Scientist: The target is a thioredoxin domain-containing protein from a Flavobacteriales bacterium: MNDRKTHPKLNYINIFLVTLHMGLPIITKIENRKQFQQYLETNPGVFVVKFGAPWCAPCKVIEDKVHDYFDAMPDNVQCANINIDECLDVYGFLKTKKMIKGIPALLAYFQGNEHYIPDEFIDGTKDEDLKHFFTAVLEEAQG

The starting binder is a nanobody, numbered sequentially along its chain: QVQLQESGGGLVQPGGSLRLSCAASGTIFGFRVSGWYRQAPGKERELVASINRRGITGYAESVEGRFTISRDNVKNTLYLQMNSLKPEDTAMYYCRDSRVTSWGQGTQVTVSS

The predicted pose of the binder on its target:
Amino acid sequence: MNDRKTHPKLNYINIFLVTLHMGLPIITKIENRKQFQQYLETNPGVFVVKFGAPWCAPCKVIEDKVHDYFDAMPDNVQCANINIDECLDVYGFLKTKKMIKGIPALLAYFQGNEHYIPDEFIDGTKDEDLKHFFTAVLEEAQG
Amino acid sequence: QVQLQESGGGLVQPGGSLRLSCAASGTIFGFRVSGWYRQAPGKERELVASINRRGITGYAESVEGRFTISRDNVKNTLYLQMNSLKPEDTAMYYCRDSRVTSWGQGTQVTVSS
């Protein structure tokens, strides 16, 4: 059972504030490279993109963990969860440029980075890699 | 505060080579995602090459195979080695690190016979 709403020293206002700060809505579609570029240019702090697919068994291994990480991100982290079958232009471009070897993949772009080369990335499903990646994202977001 | 200063431009014949330098001044330690941009008269500024903290590089198609971006984190210097230069490479060249929001004065590269 997931008990994500329970905190030590909670009172009614603290519970309310924690619930209200669940982060920005997760982006599920990036139409083309132009829109991808727009997200980099309007980056509120960190832009995080996960590439996966419904049929990808390794993607399912990390699905819940990544969802939990995304839900925990502050308001200046924009997360995207992209099905590659619906994002052929961006995924194809990044794969041709060798920024992505396969799925699942996670890329992070820090504010000010308006180029396709990410600041941080992982390919694969290792828990230590996920922790490292999201730690770097949080450190950048918090200043 | 950090400023980046471009140098190494000049006049060169087609097929020639130049090496541009981008020196960081101020208290910067380690580059983030950094890159070289260029702007020809009457054109928009375009990304030419970039490199991230881990050394992964990317290039515009028009320069791939001819240009090489590199950096020296000890000297806080970004480089662009430009080989097999063509007249269409003529432009003002600028460097940028993702933490810096302003542009420098650039360094002019002119390729003509």
């Amino acid at each position: 059972m997931n008990d994500r709403k329970t905190h030590p020293k909670l009172n009614y206002i603290n519970i309310f504030l924690v619930t209200l700060h669940m982060g920005l809505p997760i982006i599920t579609k990036i139409e083309n490279r132009k829109q991808f570029q727009q997200y980099l240019e309007t980056n509120p702090g960190v832009f995080v993109v996960k590439f996966g697919a419904p049929w990808c068994a390794p993607c399912k291994v990390i699905e819940d963990k990544v969802h939990d990480y995304f839900d925990a991100m502050p308001d200046n982290v924009q997360c995207a969860n992209i099905n590659i079958d619906e994002c052929l232009d961006v995924y194809g471009f990044l794969k041709t440029k060798k920024m992505i070897k396969g799925i699942p993949a996670l890329l992070a772009y820090f504010q000010g980075n308006e180029h396709y080369i990410p600041d941080e990335f992982i390919d694969g499903t290792k828990d230590e890699d996920l922790k490292h990646f999201f730690t770097a994202v949080l450190e950048e977001a918090q200043g | 505060q950090v400023q980046l200063q471009e140098s190494g431009g000049g006049l060169v014949q087609p097929g020639g080579s130049l090496r541009l330098s981008c020196a960081a001044s101020g208290t910067i330690f380690g580059f983030r995602v950094s890159g070289w941009y260029r702007q020809a008269p009457g054109k928009e500024r375009e990304l030419v090459a970039s490199i991230n903290r881990r050394g992964i590089t990317g290039y515009a198609e028009s320069v791939e195979g001819r240009f090489t971006i590199s950096r020296d984190n000890v000297k806080n210097t970004l480089y662009l080695q430009m080989n097999s230069l063509k007249p269409e490479d003529t432009a003002m060249y600028y460097c940028r690190d993702s933490r810096v929001t302003s542009w420098g004065q650039g360094t002019q590269v002119t390729v003509s016979s």

Where do they meet?

Colleague: Around the target's Phe110 to Phe121, a stretch of strand and loop, with Met99 in another loop and Glu140 on a helix. Every structure and binding outcome here is computed, not measured.

Scientist: The first step is S50I/S98T. Ser50 in CDR2 hydrogen-bonds to the target's His115, and Ser98 in CDR3 rests against its Gly112 and Asn113. How does the variant compare with the start?

Colleague: It is predicted to bind about the same, so the start stays. Ile50 trades the hydrogen bond for packing against His115 and Ile117, while Thr98 keeps serine's contacts. The binder's Tyr59 loses a backbone hydrogen bond to the target's Lys97. Gains and losses may cancel.

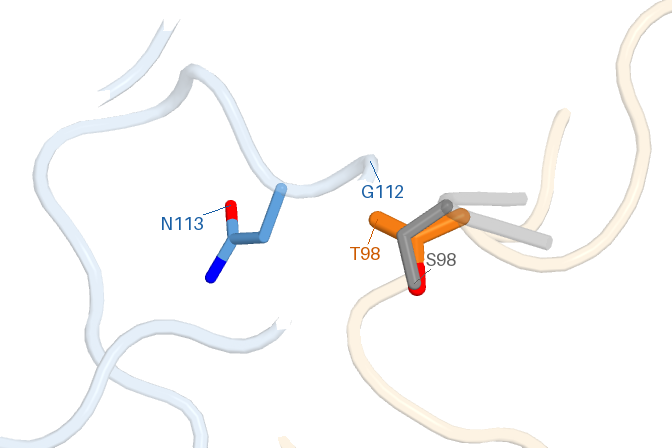
S98T beside the target's Gly112 and Asn113, with the old side chain gray, the new one orange and target residues blue. Only one of the repeated predictions is pictured each time, with dashes for its possible hydrogen bonds; some don't hold up in repeat predictions, and the text doesn't count them.

Scientist: Take I51L/T57W/G58F in CDR2. All three old residues graze the target's Ile117, with Thr57 also brushing Met99 and Gly58 brushing Tyr116. Is affinity expected to increase?

Colleague: No, a large decrease is expected, and no reliable pose emerges. Two new aromatic side chains may be too bulky here, though Leu51 could contribute.

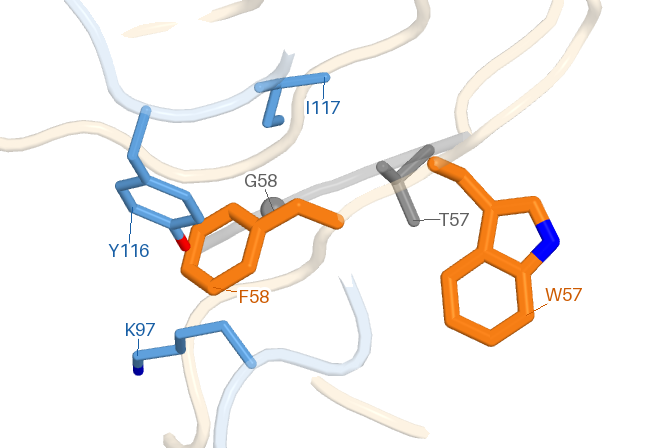
G58F and T57W near the target's Lys97, Tyr116 and Ile117.

Scientist: R32K/N52I/G58L changes Gly58 again. Arg32 in CDR1 forms a salt bridge with the target's Glu140, while Asn52 in CDR2 lies against its Ile117 and hydrogen-bonds to the Pro118 backbone. Would binding get worse or better?

Colleague: Much worse, by prediction, with no dependable placement. Lysine keeps the charge, but isoleucine's side chain cannot hydrogen-bond, and leucine may crowd glycine's spot.

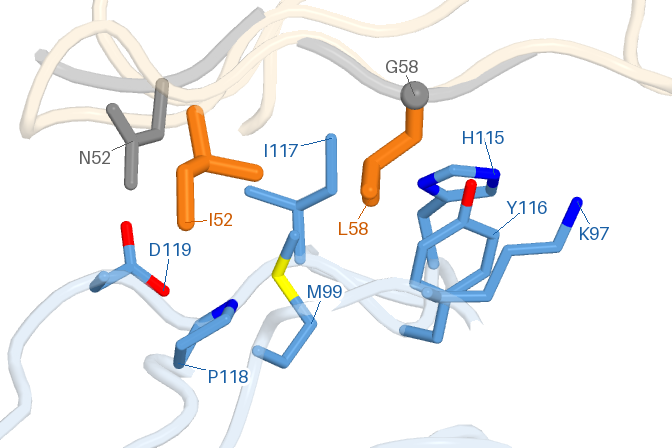
N52I and G58L, laid onto the earlier design's pose, near the target's Tyr116, Ile117 and Pro118.

Scientist: N52G/S98I replaces that asparagine and the serine beside the target's Gly112 and Asn113. Should I prioritize it?

Colleague: No, predicted binding falls sharply and the pose is uncertain. Glycine leaves no side chain to reach Pro118, and isoleucine may suit the polar loop poorly.

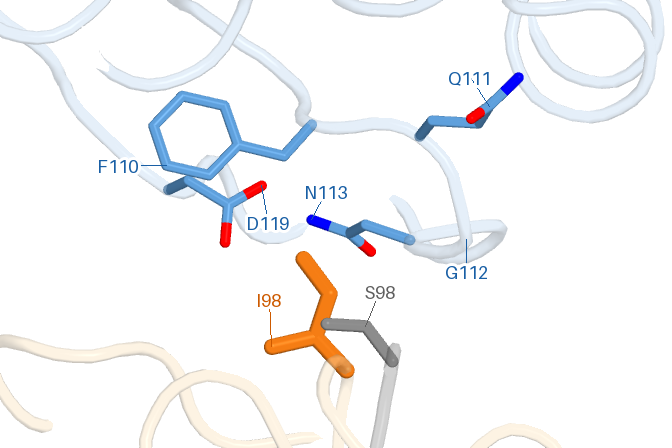
S98I near the target's Gln111, Gly112 and Asn113.

Scientist: N52M/R54F/T57I alters Asn52, the lightly touching Thr57, and CDR2's Arg54, which leans on the target's Phe121 and hydrogen-bonds to its backbone. Weaker than the start, or stronger?

Colleague: Far weaker in the prediction, with no convincing complex. Three polar side chains become hydrophobic, plausibly leaving the target's backbone groups without partners.

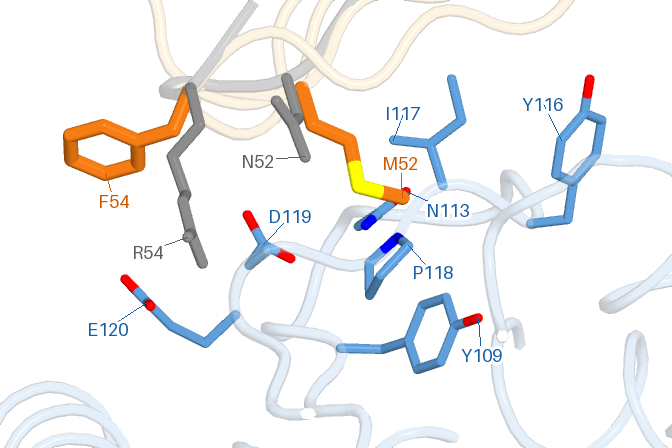
R54F and N52M, laid onto the earlier design's pose, near the target's Ile117, Pro118 and Glu120.

Scientist: R54P/Y59M replaces Arg54 along with CDR2's Tyr59, which makes backbone hydrogen bonds with the target's Lys97 and Tyr116. Suppose I claim it binds better. Agree or disagree?

Colleague: Disagree; it is modelled as far worse, without a trustworthy pose. Proline may distort the loop and cannot donate a hydrogen bond. Methionine could keep the backbone bonds, so its role is unclear.

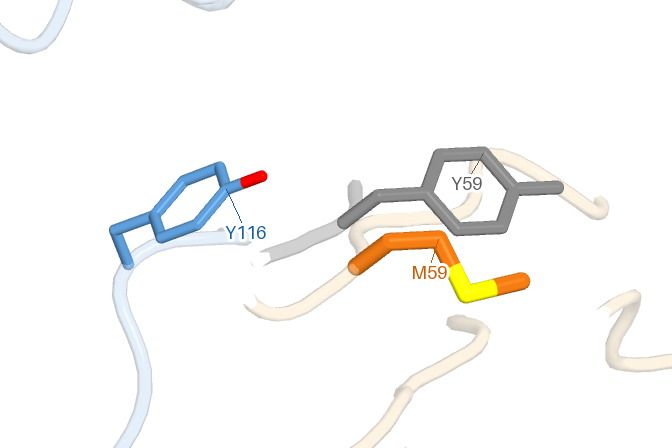
Y59M beside the target's Tyr116.

Scientist: R32F/S50D changes the partners of the target's Glu140 and His115. How does it compare?

Colleague: It is predicted to bind much more weakly, with no clear placement, so the start remains the best design so far. Burying aspartate's charge near the target's Ile117 could be costly, though Phe32 may also fit badly.

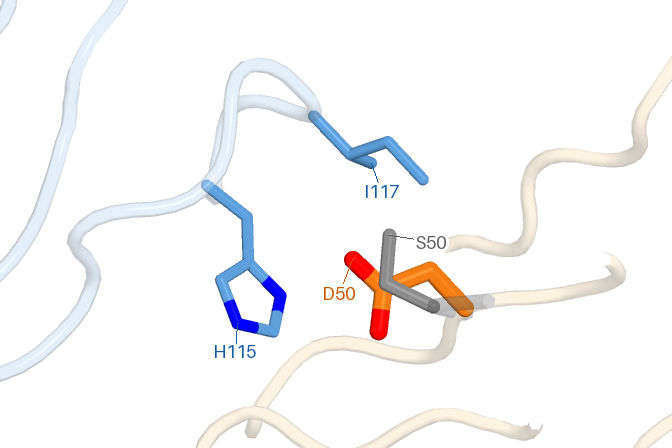
S50D beside the target's His115 and Ile117.

Scientist: S50I/R54Q/S98T repeats the first pair and replaces the arginine against the target's Phe121. Is an increase in affinity expected?

Colleague: Yes, a large one is expected, and all three mutations carry forward. Ile50 and Thr98 behave as before, and Tyr59 again loses its bond to Lys97. Gln54 keeps arginine's contacts and adds packing against the target's Glu120, while the binder's Ile56 gains contact with Ile117. Since the pair alone changes little, R54Q makes the difference in this background. The shorter side chain may simply sit better along the strand.

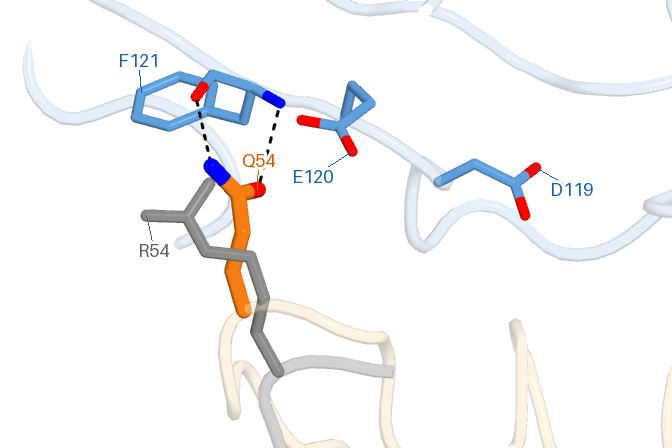
R54Q beside the target's Asp119, Glu120 and Phe121.

Scientist: From that design, try I51L/T98S. Ile51 just brushes the target's Ile117, and Thr98 contacts its Gly112 and Asn113. Worse or better?

Colleague: Much worse, as modelled. Leu51 still grazes Ile117, and Ser98 keeps only Asn113. Such small contact changes hardly explain so large a drop.

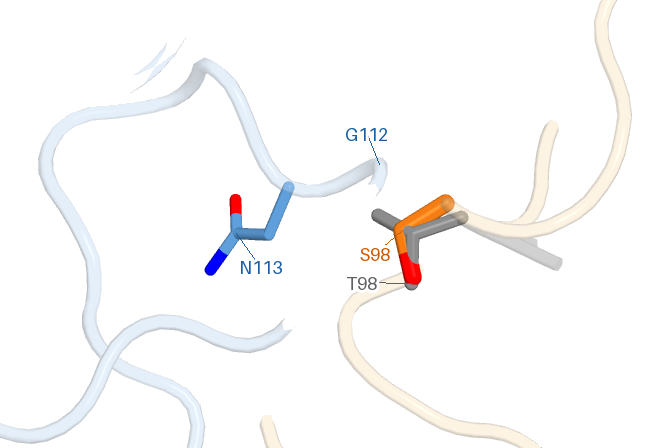
T98S beside the target's Gly112 and Asn113.

Scientist: Consider R32L/I56M. Arg32 now touches the target's Phe110 as well as pairing with Glu140, and Ile56 in CDR2 sits against the target's Met99, Ile117 and Phe121. Is it worth prioritizing?

Colleague: Yes, predicted binding rises, making this the best design so far. Leu32 gives up the salt bridge and only skims Phe110 and Asp119, and the framework's Leu47 loses contact with His115. Met56 keeps isoleucine's partners and adds Pro118. Flexible methionine may fill that hydrophobic patch better, though the two mutations aren't separated.

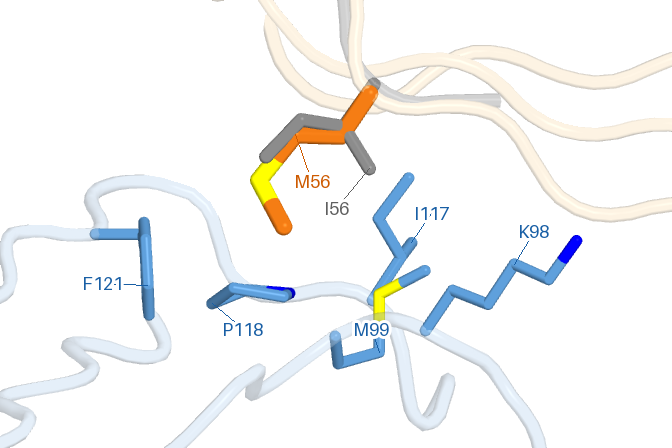
I56M among the target's Met99, Ile117, Pro118 and Phe121.

Scientist: Now V33I/N52H/Q54R. Val33 in CDR1 lies against the target's Asn113 and Asp119, Asn52 bonds to its Pro118, and Gln54 contacts its Glu120 and Phe121. Weaker or stronger?

Colleague: Far weaker is the prediction, and the pose is unresolved. This undoes the helpful glutamine, and the larger side chains at 33 and 52 may not fit.

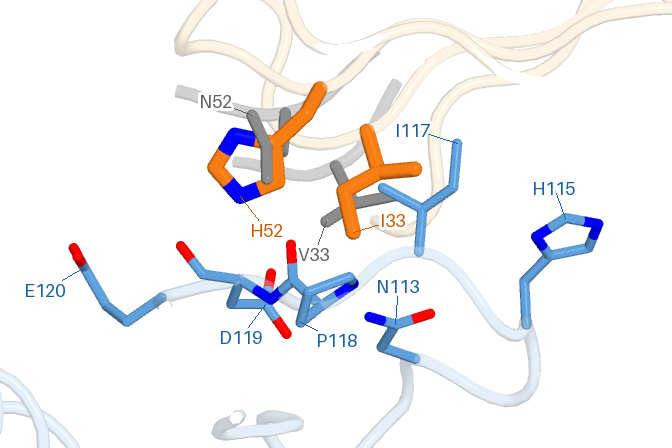
V33I and N52H near the target's Asn113, Ile117, Pro118 and Asp119.

Scientist: V33N/N52V/M56L changes Val33 and Asn52 again, plus the methionine on the target's hydrophobic patch. Would you agree it binds better?

Colleague: No, computed binding is much worse, with no reliable pose. Isoleucine, glycine, methionine, histidine and valine at 52 all accompany this result. That suggests asparagine's size and hydrogen bonding matter, although it never changes alone.

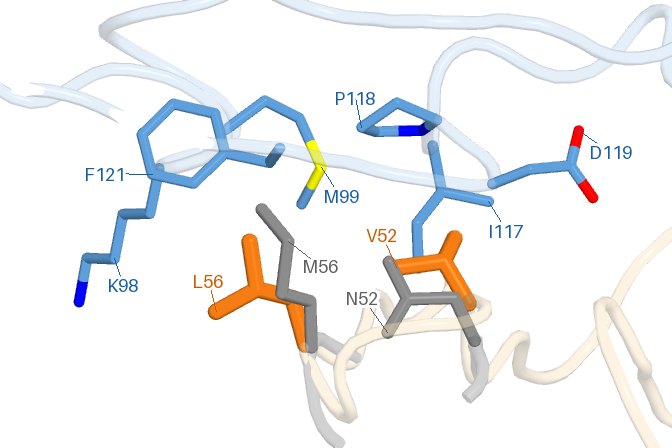
M56L and N52V, laid onto the earlier design's pose, near the target's Met99, Ile117, Pro118 and Phe121.

Scientist: L32R/Q54R/T98S restores three starting residues. Leu32 skims the target's Phe110 and Asp119, Gln54 meets its Glu120 and Phe121, and Thr98 its Gly112 and Asn113. How does this compare with the best design so far?

Colleague: It is predicted to bind more weakly. Arg32 forms a salt bridge with Glu140 and Arg54 one with Glu120, while Ser98 loses Gly112. Exposed charge pairs may gain little over contact with water, and the result fits the earlier preference for glutamine at 54.

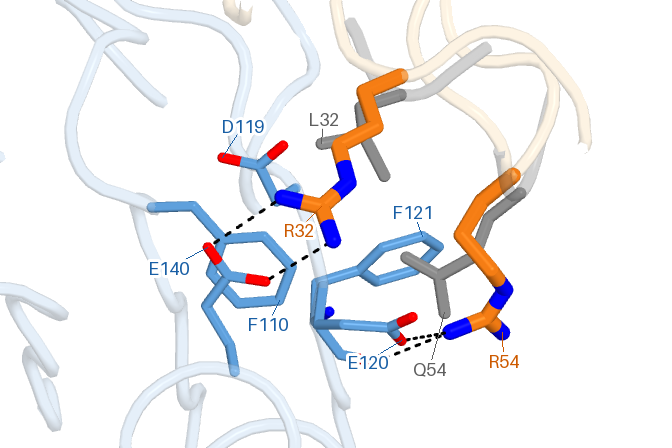
Q54R and L32R near the target's Glu120, Phe121 and Glu140.

Scientist: In I50V/R53G/T98R, Ile50 starts against the target's His115 and Ile117, CDR2's Arg53 in a salt bridge with its Glu120, and Thr98 beside its Asn113. Should affinity increase?

Colleague: No, a steep decrease is expected, without a credible pose. Valine offers less packing surface, glycine removes the salt bridge, and arginine may crowd the loop. Any of these could be responsible.

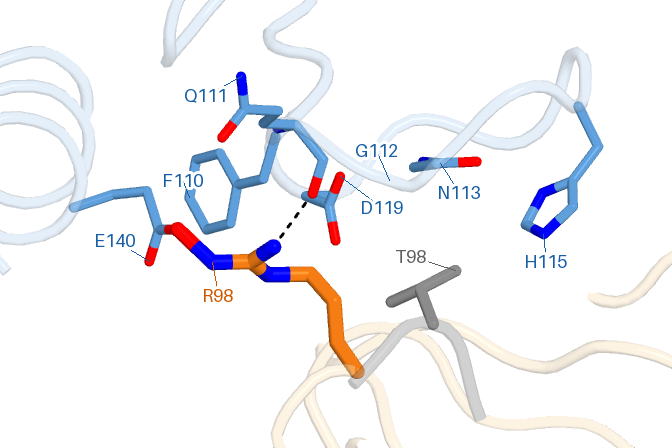
T98R near the target's Gly112, Asn113 and His115.

Scientist: F29L/F31Y/V100T changes two phenylalanines in CDR1 and a valine in CDR3, none in steady contact with the target. Worse or better?

Colleague: Better, by prediction, and all three carry forward. Tyr31 packs against the target's Phe110 and Glu140 and hydrogen-bonds to Glu140, while Leu29 and Thr100 still make no lasting contact. Elsewhere, Val33 gains a backbone hydrogen bond to Asp119, Arg53 packs against Asp119, Leu47 regains His115, and Thr98 loses Gly112. Tyrosine's hydroxyl is the likeliest cause, though it isn't tested alone.

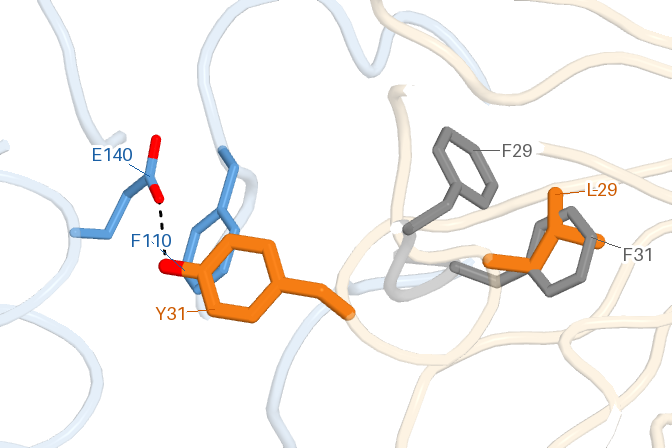
F31Y and F29L, with the old binder laid onto the new pose, near the target's Phe110 and Glu140.

Scientist: Take L32R/T98L/R99L. Leu32 grazes the target's Phe110 and Asp119, and Thr98 touches its Asn113. Arg99 in CDR3 bonds to the target's Gln111 backbone and pairs with Glu140. Should I prioritize it?

Colleague: No, predicted binding drops sharply. Leu98 touches Gly112 and Asn113, but Leu99 makes no steady contact. Arg32 takes over Arg99's partners and packs against Phe110, while Tyr31 loses its contacts with Phe110 and Glu140. Arginine at 32 may displace the tyrosine, so one residue does work previously shared by two.

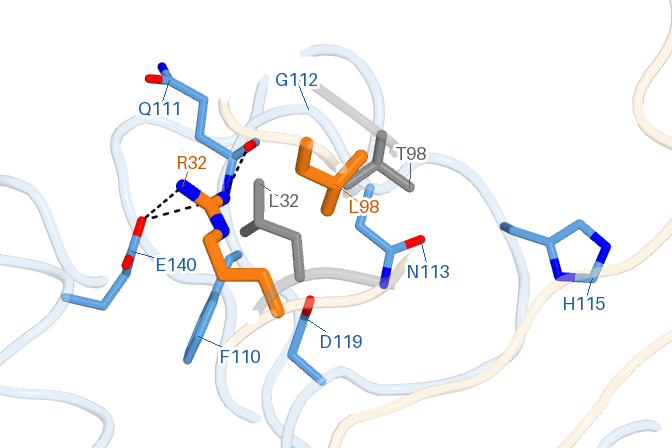
L32R and T98L near the target's Phe110, Gln111, Asn113 and Glu140.

Scientist: Which design is best overall?

Colleague: The one with F29L/F31Y/R32L/S50I/R54Q/I56M/S98T/V100T, predicted to bind far better than the start, with a confidently modelled interface: QVQLQESGGGLVQPGGSLRLSCAASGTILGYLVSGWYRQAPGKERELVAIINRQGMTGYAESVEGRFTISRDNVKNTLYLQMNSLKPEDTAMYYCRDTRTTSWGQGTQVTVSS

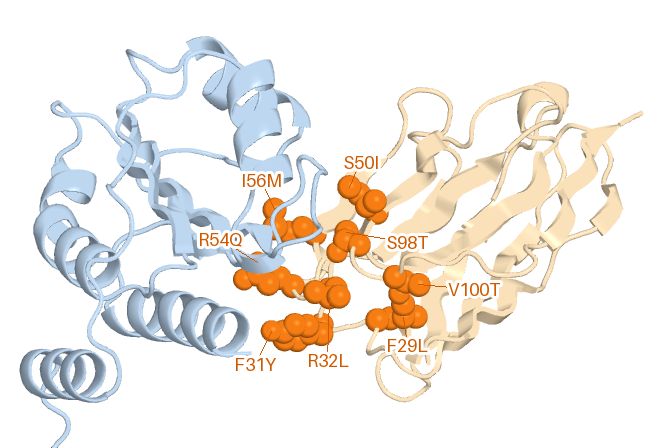
The whole final complex, with the target pale blue, the binder pale orange and side chains that differ from the start as orange spheres.

Scientist: So what does this target want from a binder?

Colleague: The predictions favor hydrophobic packing around the target's Ile117, supplied by Val33, Ile50 and Met56, with the methionine also reaching Met99, Pro118 and Phe121. They favor neutral amides at 52 and 54, which hydrogen-bond to the backbone of the target's Pro118 and Phe121.

Around that center, the binder's Arg53 pairs with Glu120, its Tyr31 and Arg99 share Glu140, and its small, polar Thr98 rests against Asn113. The framework's Tyr37 and Leu47 hold the target's His115.

The predictions lean against replacing Asn52 or Ile51, adding bulk at 57, 58 or 98, putting aspartate at 50, and restoring arginine at 32 or 54. Most of that evidence comes from combined mutations, and the clearest single preference is glutamine over arginine at 54.